Shaping a nanobody against a bacterial transcriptional regulator

A proline sits in a loop of the target, a bacterial transcriptional regulator, offering its nonpolar ring beside a patch of strand residues. The binder is a 126-residue nanobody. Every structure here, and every verdict on binding, is computed rather than measured.

Target sequence: MAHETNGVKPTEAELTLLNILWKIGPATVRQVHAAVSETQKTGYTTVLKILQIMHDKSLVIRDETNRAHVYAAANSETHTQSSLIKDLITRAFGGSTSKLVMRALNENTSKQEIEDIRNLLNRLEKQD

Starting nanobody: EVQLVESGGGVVQPGGSLRLSCAASGFTFSDFTMHWVRQAPGKGPEWVSSIAPPYDFTLYADSVKGRFTISRDNSKNTLYLQMNSLRPEDTALYYCARTEGGEGGPDSLLNPGAYSSQGTLVTVSS

Structure prediction before any mutation:
Amino acid sequence: MAHETNGVKPTEAELTLLNILWKIGPATVRQVHAAVSETQKTGYTTVLKILQIMHDKSLVIRDETNRAHVYAAANSETHTQSSLIKDLITRAFGGSTSKLVMRALNENTSKQEIEDIRNLLNRLEKQD
Amino acid sequence: EVQLVESGGGVVQPGGSLRLSCAASGFTFSDFTMHWVRQAPGKGPEWVSSIAPPYDFTLYADSVKGRFTISRDNSKNTLYLQMNSLRPEDTALYYCARTEGGEGGPDSLLNPGAYSSQGTLVTVSS
């Protein structure tokens, strides 16, 4: 049976837990559950199950030395964001970064965001 | 292109120490979990240790816990393995690896097609 290698892409729930791990660092299920409970109603066993699935998908690594296993994100937030964006560009925007950027910017884009983007573009231009 | 170059291997007596280095280039080193893998003569590859960014969260195989220490220096794009209290069964070719895409955990590192380094030989002679 053909396996879906695309299954390593985080779901919305998985990305929520990754954001927690990037923010608080390596953590037990209880610590992750406490953090996510600040914004969502979710059970301890639900968090445990998702972290186990994420381990099977290599989104996290797990230290099993103690009874309370400790989870850490396998890769940086920056790398994960870049990977998701590249996949989206390829699959939905025909490989065009400019199409994605043009669709992401609109009349709701704040002046601060526009200035941040302008600064980025200026920096990229100065890279030789 | 991604390049990983190991060094620091050699011949040492049981109970001795060695420090391995892995110089990385061609990618943003600080973004990735890095690993040490070893392959003893006549055996398949064995995962040894991992270190995950940015908090330098470390993992070790049971066979090396308490004796080996993984570390990294992101300013030098270099991964290290400090090996103490070496035993004859630590004799192996040691190589570093970066997780290849999102396919599985440390167990996927046992497939040598995921990296192209030659490794560095450690011989612990009794």

Numbering runs sequentially along each chain, not by an antibody scheme. Each round changes binder residues in the best design so far and is compared with that design.

In round 1, is any binding penalty predicted from p.Asp31Leu with p.Glu103Ile? Binder Asp31 hydrogen-bonds to target Ser76 and rests against target His79, while Glu103 grazes target Val8 and Ser58. Yes, a large one, and the variant has no reliable bound position. Leucine cannot make side-chain hydrogen bonds, a plausible cause, though either change could be responsible.

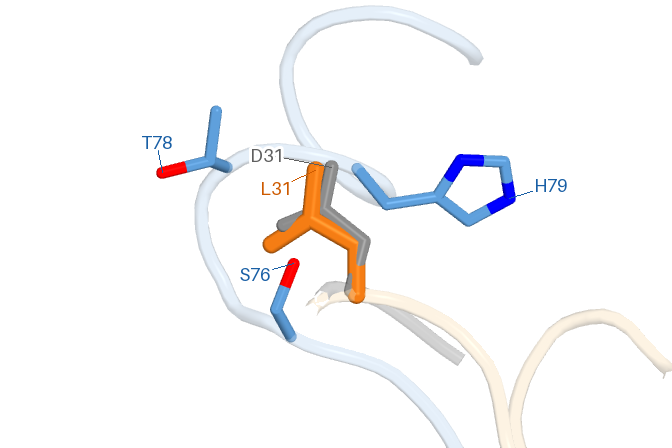
The p.Asp31Leu change on the earlier pose, old side chain gray and new orange, with target Ser76, Thr78 and His79 in blue. The close-ups each come from a single predicted structure, whose polar contacts are dashed; only those that persist from model to model count as bonds in the text.

In round 2, are p.Tyr55Ile and p.Phe57Ile predicted to let the binder engage the target more strongly? Both original rings touch the loop proline, target Pro26. Tyr55 also hydrogen-bonds to the target backbone at Trp22 and Lys23, and Phe57 covers target Ile61, Asp63, Val70 and Ala72. No, far weaker binding is predicted, with no dependable pose. Isoleucines probably cannot cover the surface that two flat rings do.

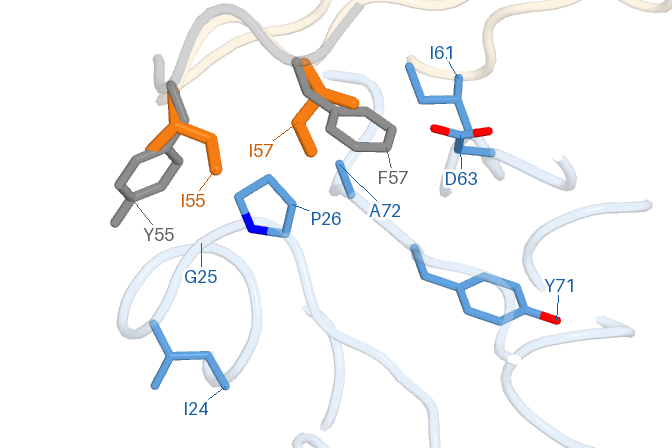
The p.Tyr55Ile and p.Phe57Ile changes on the earlier pose, with target Pro26, Ile61 and Ala72.

Might the round 3 variant, p.Leu59Tyr with p.Gly102Trp, be expected to bind more poorly? Binder Leu59 lies on target Ile61, Arg62 and Asp63, and Gly102 skims target Val8, Lys57 and Ser58. Yes, much poorer binding is expected. No convincing complex emerges, perhaps because both changes add bulk where there is little room.

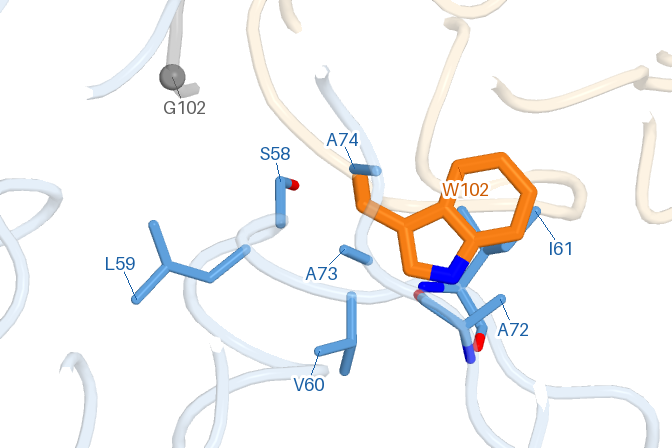
The p.Gly102Trp change on the earlier pose, with target Ser58, Ile61 and Ala74.

Do p.Asp31Leu and p.Thr58Tyr hurt modelled binding in round 4? Binder Asp31 holds target Ser76, while Thr58 has no lasting target contact. Yes, they hurt predicted binding badly and leave the pose uncertain. Two large losses now share Leu31, which casts suspicion on it without isolating it.

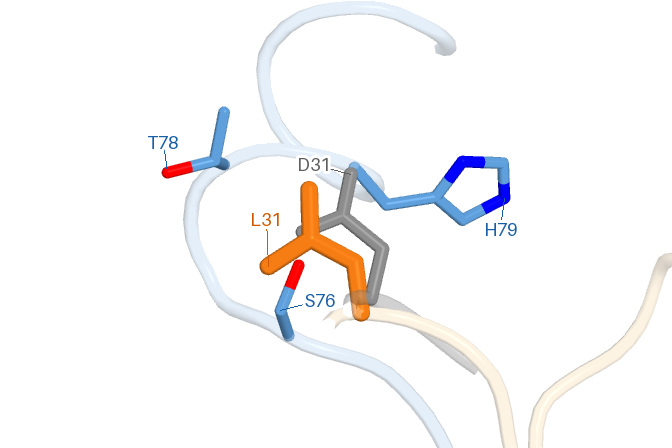
The p.Asp31Leu change on the earlier pose, with target Ser76 and His79.

Is round 5, p.Asp31Pro with p.Phe57Leu, bad news for computed binding? Binder Asp31 pairs its backbone with that of target Ser76, and Phe57 spans the target's proline and strand patch. Yes, the prediction is very bad news, and the binder cannot be placed reliably. Proline lacks a backbone amide hydrogen and leucine offers less surface than phenylalanine, so both contacts may suffer.

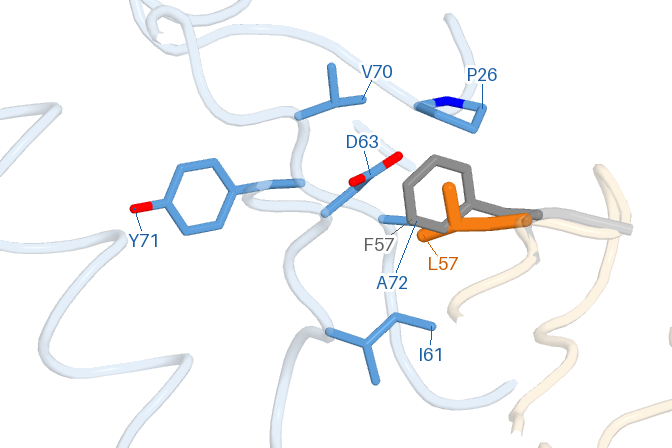
The p.Phe57Leu change on the earlier pose, with target Pro26, Ile61 and Val70.

If the round 6 variant, p.Phe32Tyr with p.Ser108Tyr, were built, would it be expected to beat the best design so far? Binder Phe32 leans on target His79, and Ser108 has no regular partner on the target. Probably not; it is predicted to fall short. An added hydroxyl may sit poorly beside the histidine, but without a trustworthy pose this is a guess.

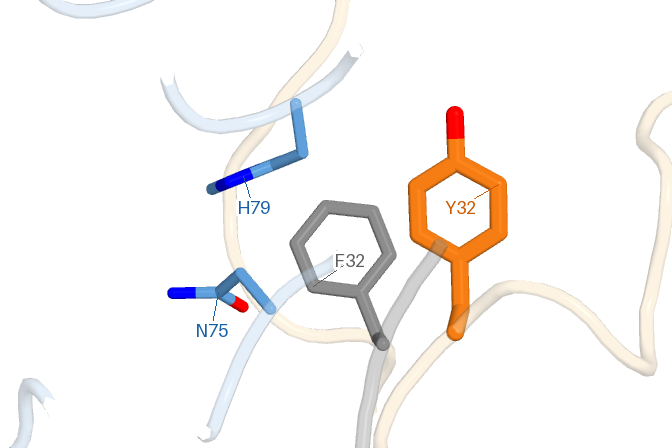
The p.Phe32Tyr change with target Asn75 and His79.

Any computed binding penalty from p.Ala52Trp and p.Glu103Asn in round 7? Binder Ala52 sits against target Ile61, and Glu103 brushes target Val8 and Ser58. Yes, a penalty is predicted, and the pose is unresolved. Tryptophan may well overfill a space that suits a methyl group.

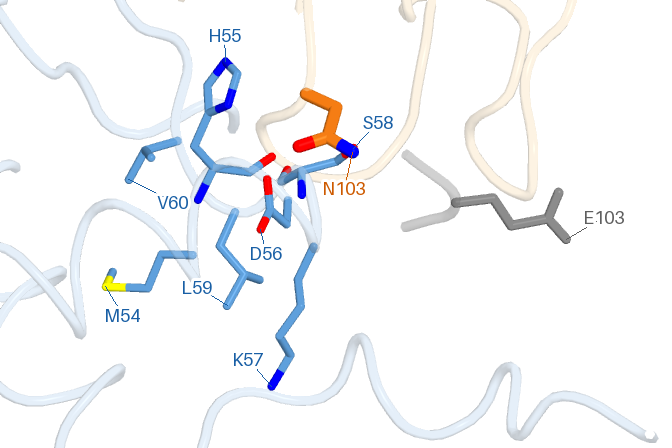
The p.Glu103Asn change on the earlier pose, with target Lys57 and Ser58.

Will p.Asp56Asn and p.Ser108Tyr, in round 8, make for a stronger modelled hold? Neither binder Asp56 nor Ser108 touches the target consistently. Yes, stronger binding is predicted, and both changes are carried forward. The new residues make no steady contact either, so the contacts do not explain the gain. Since Tyr108 is tolerated here, Tyr32 looks the likelier liability in round 6.

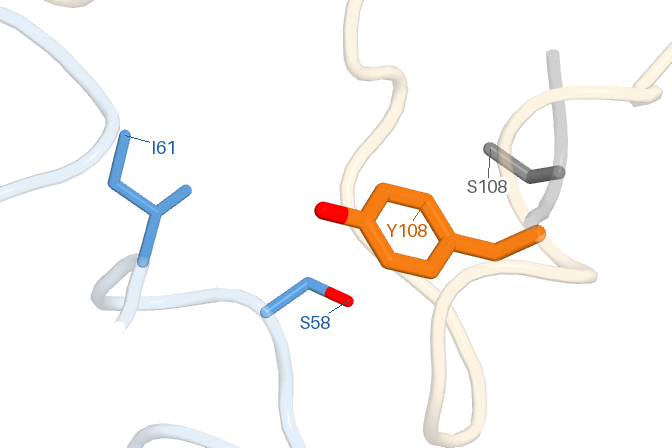
The p.Ser108Tyr change with target Ser58 and Ile61.

Is the round 9 variant, p.Ala52Leu with p.Tyr55Thr, predicted to bind more poorly? Binder Ala52 meets target Ile61, while Tyr55 lies over target Gly25 and Pro26 and bonds to the nearby backbone. Yes, far poorer binding is expected, with no clear pose. Leucine may crowd the strand, and threonine's hydroxyl probably cannot reach where tyrosine's does.

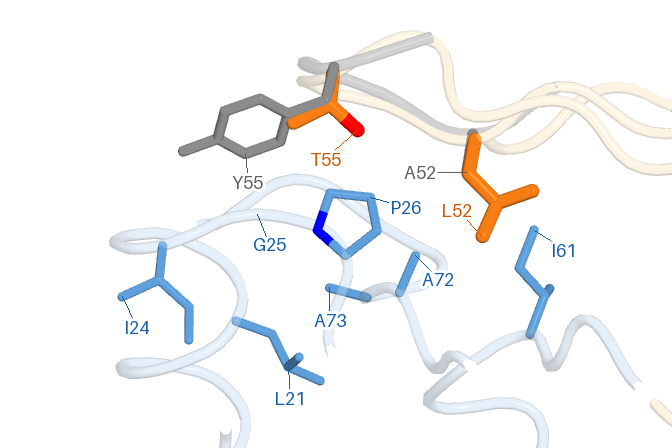
The p.Ala52Leu and p.Tyr55Thr changes on the earlier pose, with target Gly25, Pro26 and Ile61.

In round 10, do p.Phe57Tyr and p.Arg98Leu hurt computed binding? Binder Phe57 covers the patch that includes target Asp63, and Arg98 has no persistent target contact. No, they are predicted to help, and both are kept. Tyr57 gives up target Ile61 but retains the other packing and hydrogen-bonds to Asp63, and the binder's Asp31 backbone gains a bond to target Asn75. A hydroxyl-tipped ring plausibly suits a nonpolar patch with an acidic edge, though Leu98 may contribute without touching the target.

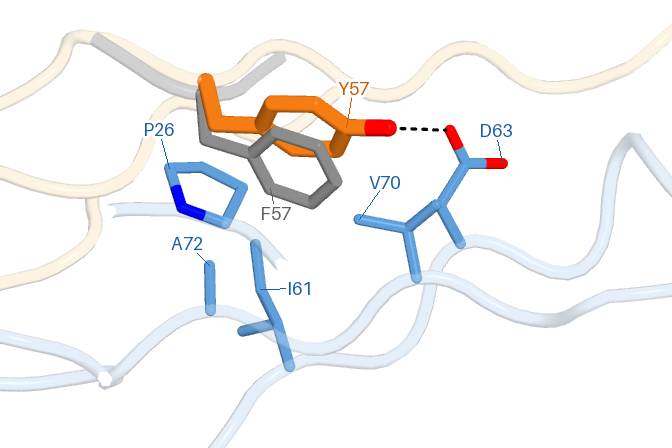
The p.Phe57Tyr change with target Pro26, Asp63, Val70 and Ala72.

Are p.Phe32Ile and p.Gly104Glu bad news in round 11? Binder Phe32 touches target His79, and the Gly104 backbone hydrogen-bonds to target Ser58. Yes, predicted binding falls. Ile32 still reaches the histidine, but Glu104 loses the serine bond, and the link from binder Asp31 to target Asn75 disappears. Glycine may permit a loop shape that glutamate resists.

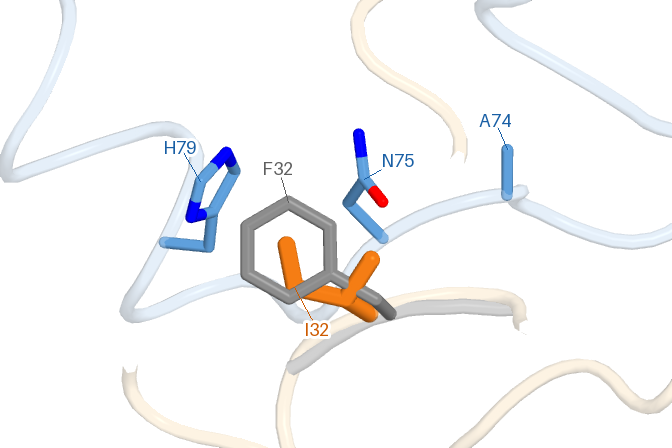
The p.Phe32Ile change with target Ala74, Asn75 and His79.

Would round 12, p.Tyr55Trp with p.Tyr108Leu, be expected to outdo the best design so far if built? Binder Tyr55 bonds to the backbone of target Trp22 and Lys23, and Tyr108 now rests on target Ala2. Probably not; it is predicted to fall far short and finds no settled pose. Tryptophan is aromatic but lacks the hydroxyl, suggesting that a ring alone may not suffice.

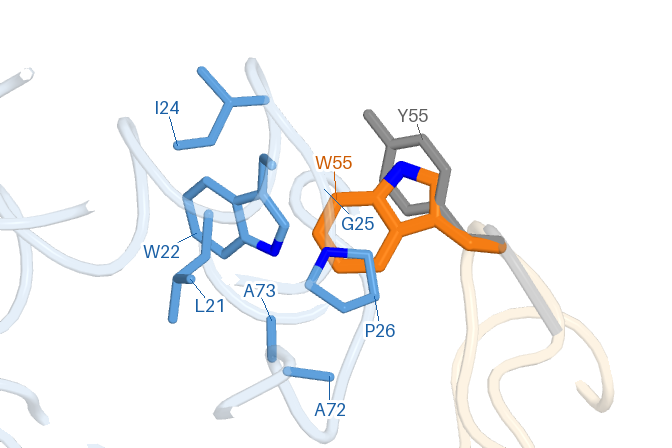
The p.Tyr55Trp change on the earlier pose, with target Trp22, Gly25 and Pro26.

Is a penalty predicted in round 13 for p.Phe32Val and p.Leu98Val? Binder Phe32 lies against target His79, while Leu98 makes no stable target contact. Yes, a heavy one is computed, and the binder's placement is unreliable. Two smaller, branched side chains might loosen both the histidine contact and the nanobody's own packing.

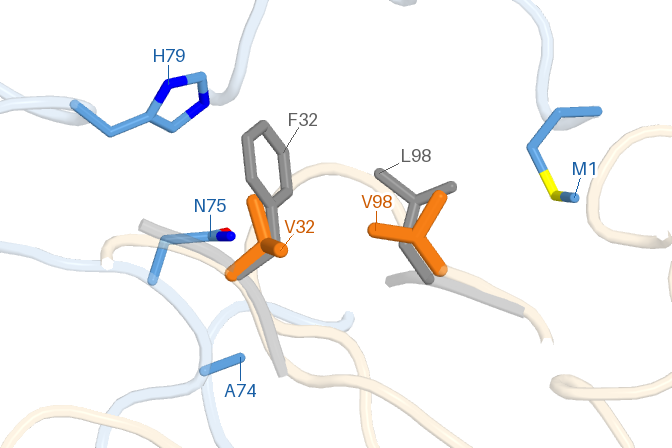
The p.Phe32Val and p.Leu98Val changes on the earlier pose, with target Asn75 and His79.

Will p.Thr99Leu and p.Tyr108Glu strengthen predicted binding in round 14? The binder's Thr99 backbone hydrogen-bonds to target Asn75, and Tyr108 touches target Ala2. Yes, modelled binding is stronger, and both changes are carried forward. Leu99 nestles against target Ser58, and binder Thr33 gains packing with target Ala74. Glu108 has no steady contact, and binder residues 31 and 99 lose their bonds to target Asn75. The added packing may outweigh those losses, but neither change is tested alone.

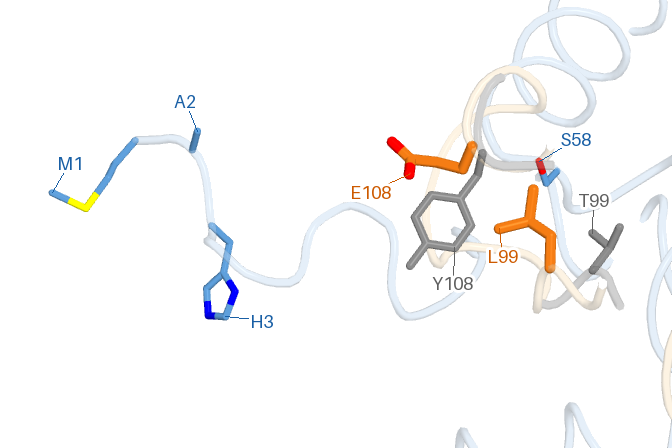
The p.Thr99Leu and p.Tyr108Glu changes with target Ala2 and Ser58.

Might the round 15 variant, p.Tyr55Trp with p.Gly101Thr, be expected to bind more poorly? Binder Tyr55 covers target Gly25 and Pro26, now bonding only to the Trp22 backbone, and binder Gly101 bonds through its backbone to target Asn75. Yes, much poorer binding is expected. Trp55 keeps the packing but loses the hydrogen bond, while Thr101 bonds to target Asn75 and touches target Leu59. Binder Thr33 also loses its packing with target Ala74, and binder Glu100 its bond to target His79. The missing hydroxyl and a disturbed loop are both plausible causes.

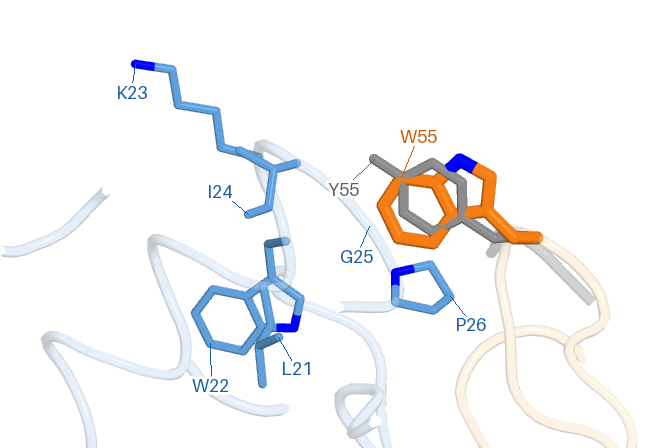
The p.Tyr55Trp change with target Trp22, Gly25 and Pro26.

Do p.Tyr55Ser and p.Glu100Tyr hurt modelled binding in round 16? Binder Tyr55 reaches across target Gly25 and Pro26 to Trp22, and binder Glu100 both touches and hydrogen-bonds to target His79. Yes, predicted binding suffers greatly. Ser55 keeps only the proline contact, and Tyr100 leaves the histidine for target Thr5. Binder Pro54 picks up target Trp22, while binder Thr33 loses its packing with target Ala74. The new contacts apparently cannot repay the lost hydrogen bonds.

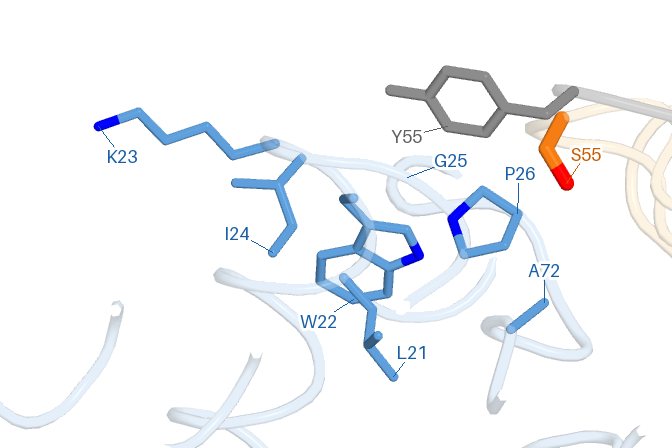
The p.Tyr55Ser change with target Trp22, Gly25 and Pro26.

The best design overall comes from round 14. Relative to the start it carries p.Asp56Asn, p.Phe57Tyr, p.Arg98Leu, p.Thr99Leu and p.Ser108Glu. It is predicted to bind far better than the start, with moderate confidence in the modelled interface.

Final nanobody: EVQLVESGGGVVQPGGSLRLSCAASGFTFSDFTMHWVRQAPGKGPEWVSSIAPPYNYTLYADSVKGRFTISRDNSKNTLYLQMNSLRPEDTALYYCALLEGGEGGPDELLNPGAYSSQGTLVTVSS

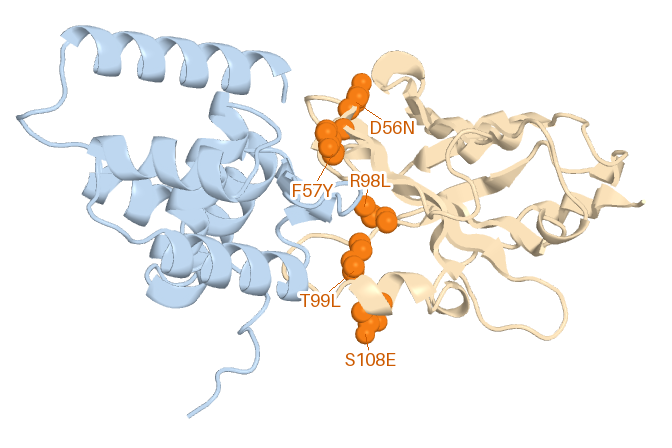
The final complex, with the target pale blue, the binder pale orange and side chains that differ from the start as orange spheres.

What does this target want from a binder? The predictions favor two tyrosines against target Pro26: one at binder position 55, bonding to the backbone of target Trp22, and one at 57, bonding to target Asp63. Beside them, a small Ala52 and a nonpolar Leu59 on the binder cover target Ile61. They also favor binder Asp31 and Thr33 for hydrogen bonds with target Ser76 and Ala74, and binder Phe32 and Glu100 as aromatic and acidic partners for target His79. In the binder's long loop, the favored arrangement is Leu99 against target Ser58, with glycines at 101, 102 and 104 making backbone hydrogen bonds.

The predictions disfavor variants that replace binder Tyr55, Asp31 or Phe32, remove the ring at 57, or add bulk at 52, 59 or the loop glycines. Because the changes come in pairs, each preference is an inference, firmest at position 55, where every replacement accompanies a large predicted loss.